# Mutational analysis of a nanobody designed against a Veillonella helix-turn-helix protein

The target was a DNA-binding helix-turn-helix protein from an unclassified Veillonella.

Target sequence (possibly a single domain): MGTHLQSMESMPEYEEFCICLGRKIAWVRRCQGLSQKELSKRCGISPSYLAKIEGAKGSLGTSVQVLYLIAKTLQVDVATLVCHDEIDYQRVRMYKIKQRVMGYESNQLH

Starting nanobody (VHH), numbered sequentially along the chain: QVQLQESGGGLVQAGGSLRLSCAASGNIFSLPGMGWYRQAPGKEREFVAAILSERSTIYADSVKGRFTISRDNAKNTVYLQMNSLKPEDTAVYYCASESRDYWGQGTQVTVSS

Predicted complex (target, then binder):
């Protein structure tokens, strides 16, 4: 694959990346039938911390070590969790648009 | 409610190919994803592959590179293309919703040497 003009236009904002990452982790976890409590226990992290990662609260992100442990527990490559496509980002952007529209309507109502 | 029905199983020679289908009825495509699982005699059910979108697919290590999951939203159907089949792939294959609340009845795949 050429790198001539791999446009940074497709690169998401960090917040969008964190939301996609958290949603991907949750999706893979659910595909394997694991609760947040079960996955966090196997990874050696708190259920609260996993919930923050999956929900991307405050654009938390996480360490490479925690991502590795999550991927290993879920039996996927780390790349599977961090490699997002346009459909993944479209879903995040549509959610953000809906939140802005609802917030705009609230402001208009006083 | 979601109902799932698998088809496409059968007997195939090692090295051959087979395509499984999972037809969904109900509100399945409003959910994040669907997956394939398999259970060989005397073994626990194991994860095979799952799909949320064209590029949001995951595979068990044992099938990576040989199996491809895909979906046709117009038909509410998910497919599992199985290439380079091995006797170890012999199992009953089940499709399931992402929540694992809905399962198909299973389709037998037998790979002979």
């Amino acid at each position: 694959m050429g790198t001539h003009l791999q446009s940074m236009e497709s690169m998401p904002e960090y917040e969008e990346f964190c939301i996609c990452l958290g949603r991907k982790i949750a999706w893979v976890r659910r595909c394997q039938g694991l609760s947040q409590k079960e996955l966090s226990k196997r990874c050696g992290i708190s259920p609260s911390y996993l919930a923050k990662i999956e929900g991307a609260k405050g654009s938390l992100g996480t360490s490479v070590q925690v991502l590795y442990l999550i991927a290993k527990t879920l039996q996927v490559d780390v790349a599977t969790l961090v490699c997002h496509d346009e459909i993944d980002y479209q879903r995040v952007r549509m959610y953000k648009i809906k939140q802005r529209v609802m917030g705009y309507e609230s402001n208009q109502l006083h | 409610q979601v109902q799932l029905q698998e088809s496409g199983g059968g007997l195939v020679q090692a090295g051959g190919s087979l395509r499984l289908s999972c037809a969904a009825s109900g509100n399945i495509f409003s959910l994040p994803g669907m997956g394939w699982y398999r259970q060989a005699p005397g073994k626990e059910r194991e994860f095979v592959a799952a799909i949320l979108s064209e590029r949001s697919t995951i595979y068990a290590d044992s099938v990576k590179g040989r199996f491809t999951i895909s979906r046709d939203n117009a038909k509410n159907t998910v497919y599992l293309q199985m290439n380079s089949l091995k006797p170890e792939d012999t199992a009953v294959y089940y499709c399931a919703s992402e929540s694992r609340d809905y399962w198909g009845q299973g389709t037998q795949v037998t790979v002979s040497s």

All structures and binding effects are model predictions, and experiments might show otherwise.

## Design 1

Changing isoleucine 58 to aspartate in the binder's CDR2 was predicted to hurt binding. Ile58 had rested against target Trp27, Val28 and Val76, whereas the mutant could not be placed on the target with confidence. A carboxylate, which is costly to remove from water, probably suited this hydrophobic patch poorly. The starting design remained the reference.

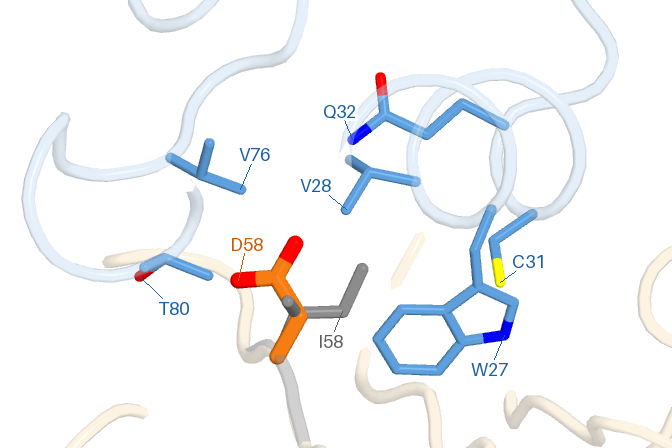
Isoleucine 58 (gray) to aspartate (orange), overlaid on the earlier pose, with target residues including Trp27, Val28 and Val76 in blue. In every panel, a dashed line is a polar contact in that particular model; the text goes by what most predictions agree on, which may be fewer bonds.

## Design 2

For threonine 57 to arginine in CDR2, predicted binding improved relative to the reference. Thr57 had only grazed target Trp27 and Thr80, and Arg57 formed no persistent contact, so direct interactions did not explain the gain. This design became the reference.

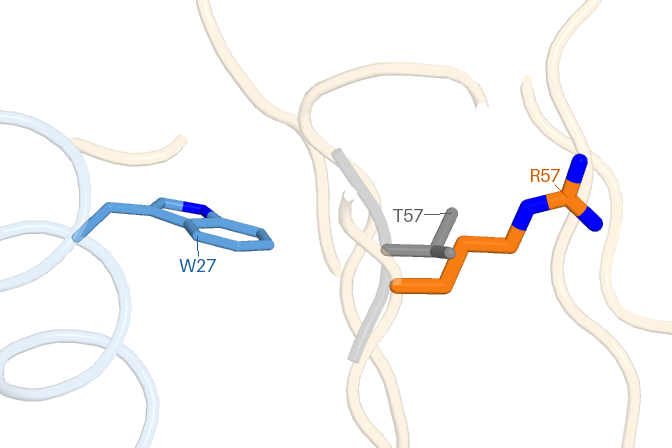
Threonine 57 to arginine, shown with target Trp27.

## Design 3

Two binder mutations, serine 53 to glycine in CDR2 and glutamate 98 to leucine in CDR3, greatly weakened modelled binding. Ser53 had hydrogen-bonded to target Asp85, while Glu98 had lain against target Trp27 and formed a salt bridge with Arg30. Neither new side chain could supply these polar interactions, and no reliable arrangement of the complex emerged. The two effects could not be separated, and both mutations were discarded.

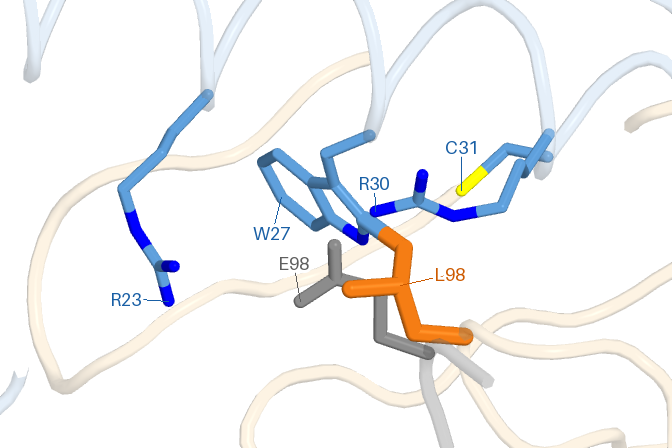
Glutamate 98 to leucine, shown with target Arg23, Trp27, Arg30 and Cys31.

## Design 4

Changing leucine 52 to glutamine in CDR2, along with glutamate 98 to leucine, was predicted to impair binding. Both positions still touched target Trp27, and target Lys24 gained a hydrogen bond from Gln52 and a contact with binder Ser56. These additions may have failed to offset the lost salt bridge to target Arg30, although the greater polarity of Gln52 could also have contributed. The reference was retained.

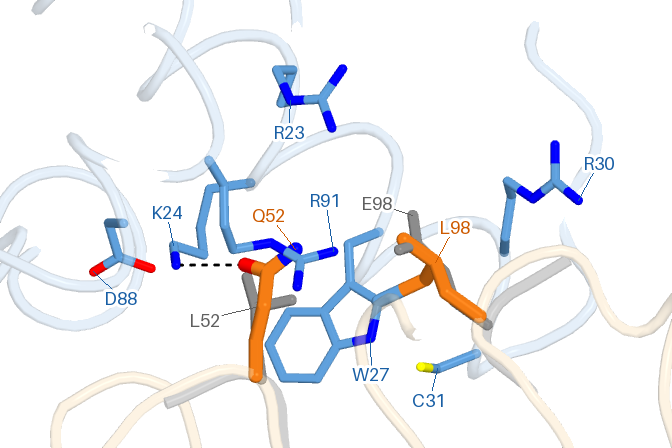
Leucine 52 to glutamine and glutamate 98 to leucine, with target residues including Lys24, Trp27 and Arg30.

## Design 5

With serine 30 to isoleucine and proline 32 to tyrosine in CDR1, computed binding improved greatly over the reference. Position 30 made no lasting contact before or after, and Tyr32 only brushed target Arg91, to which the Pro32 backbone had been hydrogen-bonded.

The new contacts lay elsewhere. Binder Leu31 met target Gln90 and made a backbone hydrogen bond to Arg91, while binder Leu52 reached target Ile87. Replacing the rigid proline may have let the loop settle differently, but neither mutation was tested alone. Both were carried forward.

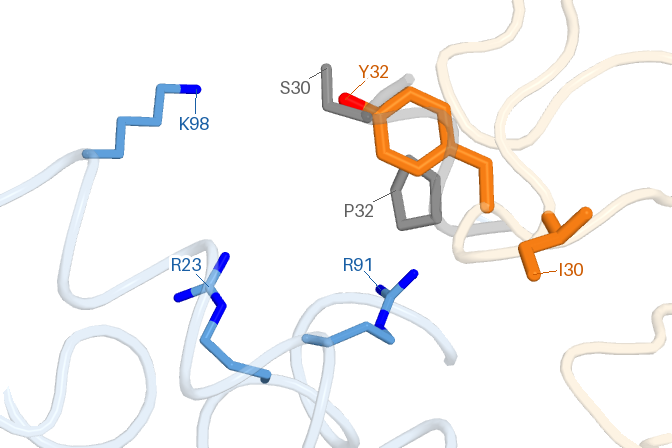
Serine 30 to isoleucine and proline 32 to tyrosine, with target Arg23, Arg91 and Lys98.

## Design 6

Glycine 33 to valine in CDR1 and leucine 52 to isoleucine in CDR2 together sharply weakened predicted binding. Val33 pressed against target Trp27 and Arg91, which glycine had scarcely reached. Ile52 kept target Trp27 but lost Ile87 and Arg91, as did binder Leu31 its contact with Ile87 and backbone bond to Arg91. Either β-branched side chain may have disturbed the fit, and neither was kept.

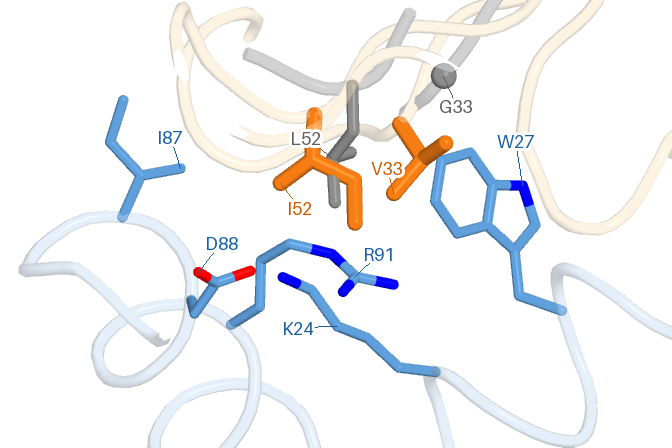
Glycine 33 to valine and leucine 52 to isoleucine, with target residues including Trp27, Ile87 and Arg91.

## Design 7

The glutamate 98 to leucine change, made alone, was predicted to hurt binding severely. Leu98 contacted target Trp27 and Cys31 but gave up the salt bridges to Arg30 and Arg91, and the binder shifted. New hydrogen bonds from CDR2 did not compensate. This arginine-rich part of the target appeared to favor a negative charge, and Glu98 was retained.

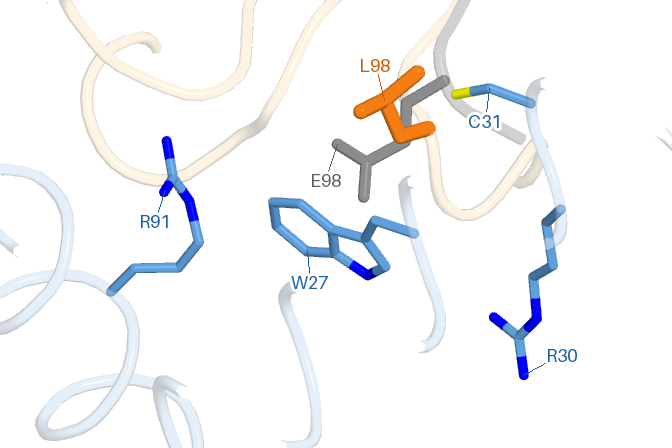
Glutamate 98 to leucine, shown with target Trp27, Arg30, Cys31 and Arg91.

## Design 8

For isoleucine 58 to tyrosine, modelled binding deteriorated markedly relative to the reference. Tyr58 kept target Val28, Cys31 and Val76 and added a hydrogen bond to Gln32, but lost Trp27. Binder Leu31 also parted from target Ile87 and Gln90, and binder Phe47 from target Gln32. The patch seemed better matched to a compact aliphatic group than to a long aromatic one, and the mutation was dropped.

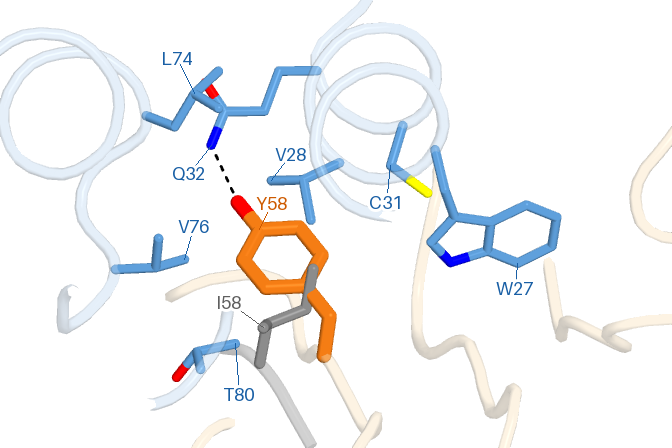
Isoleucine 58 to tyrosine, with target residues including Trp27, Val28, Cys31, Gln32 and Val76.

## Design 9

In the binder's CDR2, arginine 55 to tyrosine and serine 56 to threonine greatly weakened predicted binding. Tyr55 extended its contacts from target Asp85 to Cys83 and His84. Thr56 kept target Lys24 and Trp27 and added a hydrogen bond to the Thr80 backbone. However, binder Leu31 and Leu52 both lost target Ile87, suggesting that the local gains came at the expense of hydrophobic packing elsewhere. Neither mutation was adopted.

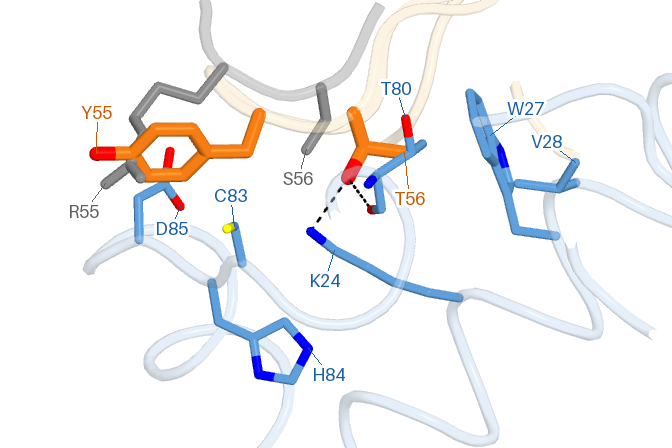
Arginine 55 to tyrosine and serine 56 to threonine, with target residues including Lys24, Thr80, Cys83, His84 and Asp85.

## Design 10

Changing isoleucine 51 to histidine in CDR2 was predicted to help binding. Both residues merely skimmed target Trp27, but the binder moved on the target. Binder Phe29 gained packing against target Ile87 and a backbone hydrogen bond to Arg91, both of which binder Leu31 relinquished. Binder Ile30 now met target Met94. The benefit was probably indirect, arising from this rearrangement, and the design became the reference.

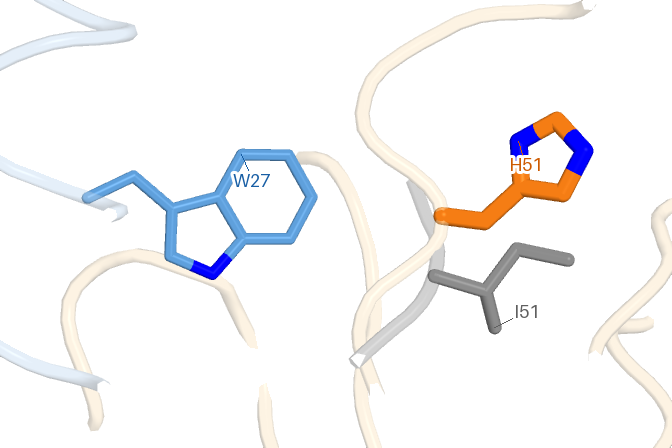
Isoleucine 51 to histidine, shown with target Trp27.

## Design 11

Leucine 52 to phenylalanine in the binder strongly weakened computed binding. Leu52 had nestled against target Lys24, Trp27 and Val28, with a backbone hydrogen bond to Lys24. Phe52 lost that bond and the Val28 contact, reaching target Arg23, Asp88 and Arg91 instead, and binder Phe29 left target Ile87. The ring was probably too bulky for the site that leucine had occupied. The reference stood.

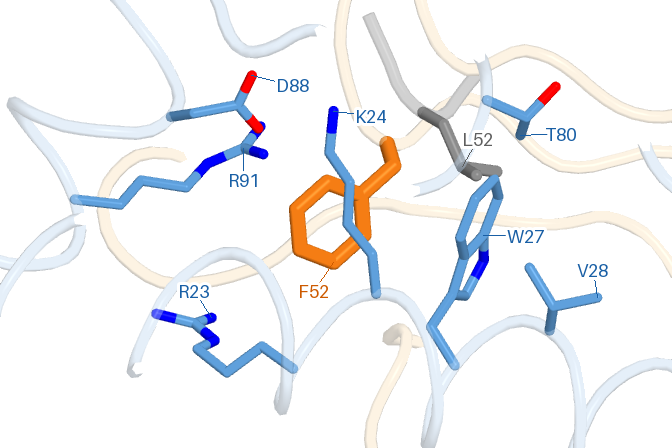
Leucine 52 to phenylalanine, with target residues including Lys24, Trp27, Val28, Asp88 and Arg91.

## Design 12

Changing leucine 31 to phenylalanine in CDR1 and glutamate 98 to phenylalanine in CDR3 was predicted to hurt binding greatly. Leu31 had contacted target Met94 and Lys98 and made a backbone bond to Arg23, whereas Phe31 only grazed target Arg91. Phe98 lay against target Ala26, Trp27 and Arg30 but could not preserve the salt bridge to Arg23. The loss of charge recalled design 7, although either mutation could have contributed. Both were discarded.

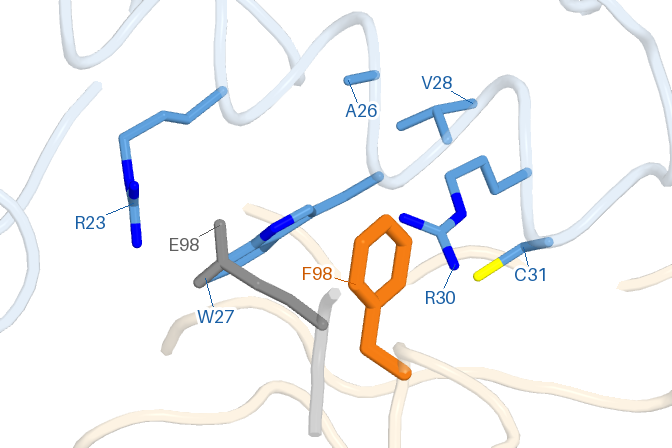
Glutamate 98 to phenylalanine, with target residues including Arg23, Ala26, Trp27 and Arg30.

## Design 13

With tyrosine 32 to lysine in CDR1 and histidine 51 to methionine in CDR2, predicted binding fell far below that of the reference. Position 32 kept its backbone bond to target Arg91, and position 51 still hardly reached target Trp27. Nevertheless, the binder shifted, and its Phe29 and Ile30 lost the contacts gained in design 10. A positive charge near target Arg91, removal of the histidine, or both might have been responsible. Neither mutation was kept.

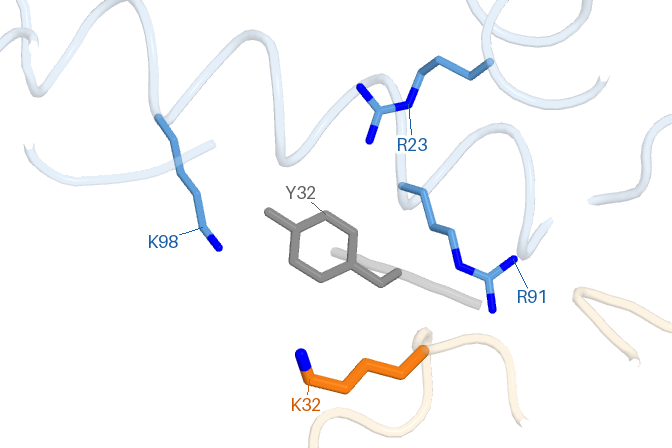
Tyrosine 32 to lysine, shown with target Arg23, Arg91 and Lys98.

## Design 14

In the binder's CDR3, serine 99 to methionine weakened modelled binding. Both side chains made only marginal contact with target Arg30, which offered no local explanation. Farther away, CDR2 gained hydrogen bonds, but binder Phe29 and Tyr32 lost their backbone bonds to target Arg91, and Phe29 separated from target Ile87. Ser99 was retained.

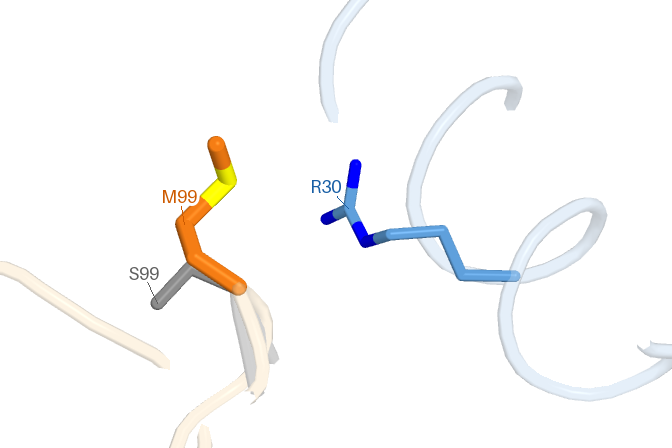
Serine 99 to methionine, shown with target Arg30.

## Design 15

The leucine 52 to alanine change was predicted to impair binding severely. Ala52 still touched target Lys24 and Trp27 but no longer Val28, and its backbone bond moved from Lys24 to Arg91. Binder Phe29 also lost its hold on target Ile87 and Arg91. Together with design 11, this suggested that the site needed the size and shape of leucine as well as its hydrophobicity. The reference was unchanged.

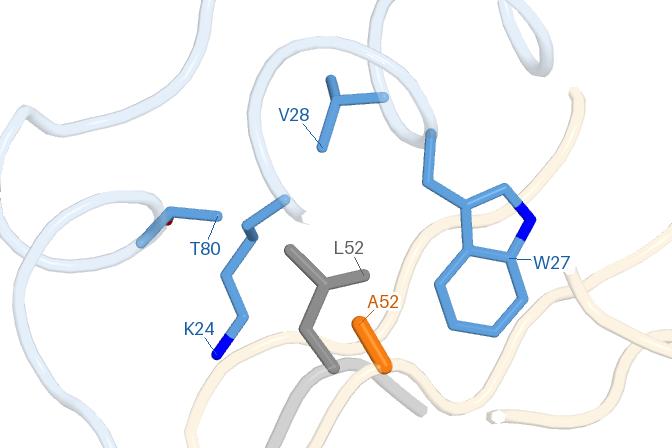
Leucine 52 to alanine, shown with target Lys24, Trp27, Val28 and Thr80.

## Design 16

For leucine 31 to histidine with tyrosine 32 to phenylalanine, computed binding deteriorated sharply relative to the reference. Phe32 preserved the backbone bond to target Arg91. His31 formed one too, but lacked leucine's packing against target Met94 and Lys98 and its bond to Arg23. Binder Phe29 and Ile30 also lost contacts. A more polar residue at position 31 may have loosened CDR1, although this pair alone could not establish that. Both mutations were dropped.

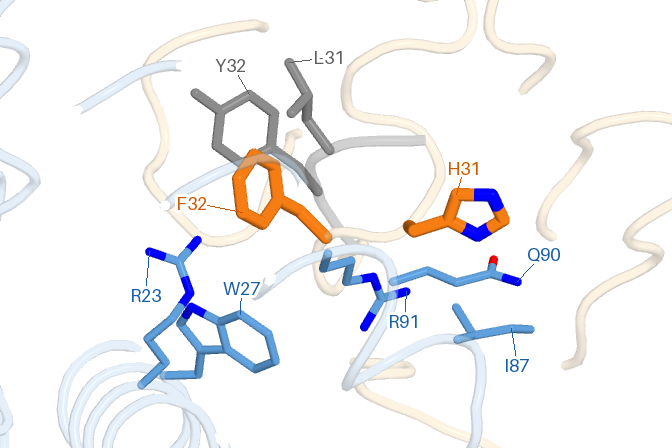
Leucine 31 to histidine and tyrosine 32 to phenylalanine, with the earlier binder overlaid on the new pose and target residues including Arg23, Ile87 and Arg91.

## Design 17

Glutamate 98 to aspartate in the binder weakened predicted binding. Asp98 retained the salt bridge to target Arg23, the packing against Trp27 and the backbone bond to Arg30, so the contacts did not account for the decline. The shorter side chain may have made the same interactions with poorer geometry. Glu98 stayed in the reference.

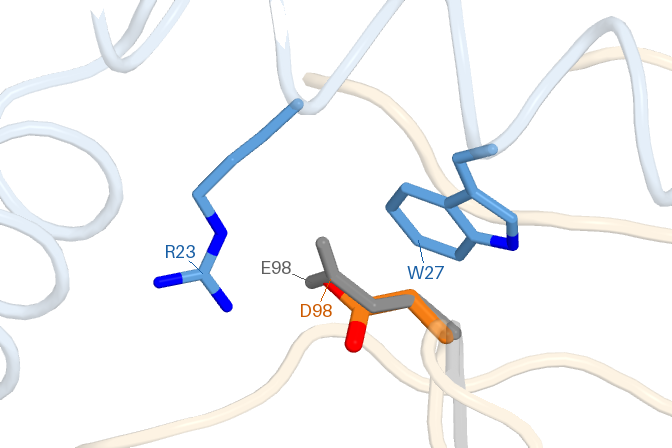
Glutamate 98 to aspartate, shown with target Arg23 and Trp27.

## Design 18

The tyrosine 32 to phenylalanine change, made alone, was predicted to be roughly neutral for binding. The backbone bond to target Arg91 persisted, and binder Glu54 gained a contact with target Asp85. The tyrosine hydroxyl thus appeared dispensable, which pointed to His31 as the main liability in design 16. The reference was retained.

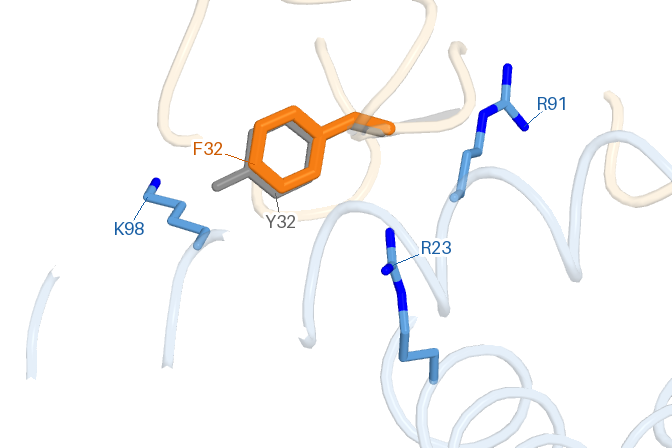
Tyrosine 32 to phenylalanine, shown with target Arg23, Arg91 and Lys98.

## Final design and target preferences

Design 10 was the best overall, with predicted binding far better than that of the starting nanobody. It carried serine 30 to isoleucine, proline 32 to tyrosine, isoleucine 51 to histidine and threonine 57 to arginine.

Final sequence: QVQLQESGGGLVQAGGSLRLSCAASGNIFILYGMGWYRQAPGKEREFVAAHLSERSRIYADSVKGRFTISRDNAKNTVYLQMNSLKPEDTAVYYCASESRDYWGQGTQVTVSS

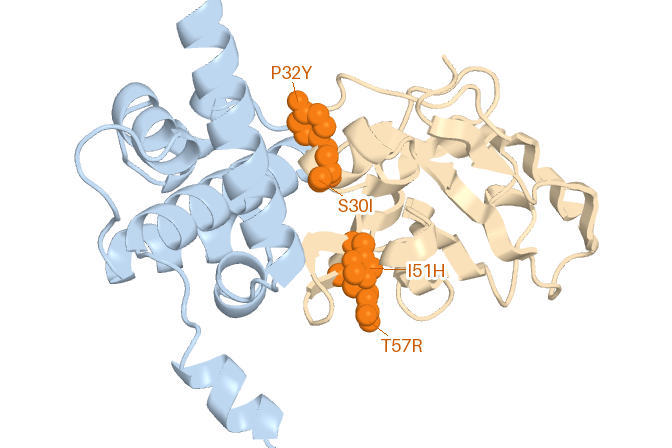
The final complex, with the target in pale blue, the binder in pale orange and side chains differing from the start as orange spheres.

The final interface was modelled with confidence and centered on target Trp27, which was contacted by binder Ala50, Leu52 and Glu98. Along this target helix, the predictions favored medium-sized aliphatic side chains: Leu52 against target Lys24, Trp27 and Val28, and Ile58 against target Val28 and Cys31. At binder position 98, they favored both the charge and the length of glutamate, paired with a target arginine.

A second patch, formed by target Ile87, Met94 and Lys98, received the hydrophobic binder residues Phe29, Ile30 and Leu31, while target Arg91 bonded to the CDR1 backbone. Tyrosine and phenylalanine served about equally at position 32. The binder framework added Phe47 against target Cys31 and a salt bridge from Arg71 to target Asp85. Binder His51 and Arg57 were favored despite having little direct contact.

The predictions argued against neutralizing or shortening binder Glu98, making Leu52 much larger or smaller, placing aspartate or tyrosine at position 58 or methionine at position 99, and probably against histidine at position 31. They favored preserving the hydrophobic packing of CDR1, since extra CDR2 hydrogen bonds repeatedly failed to rescue designs in which it had been disrupted.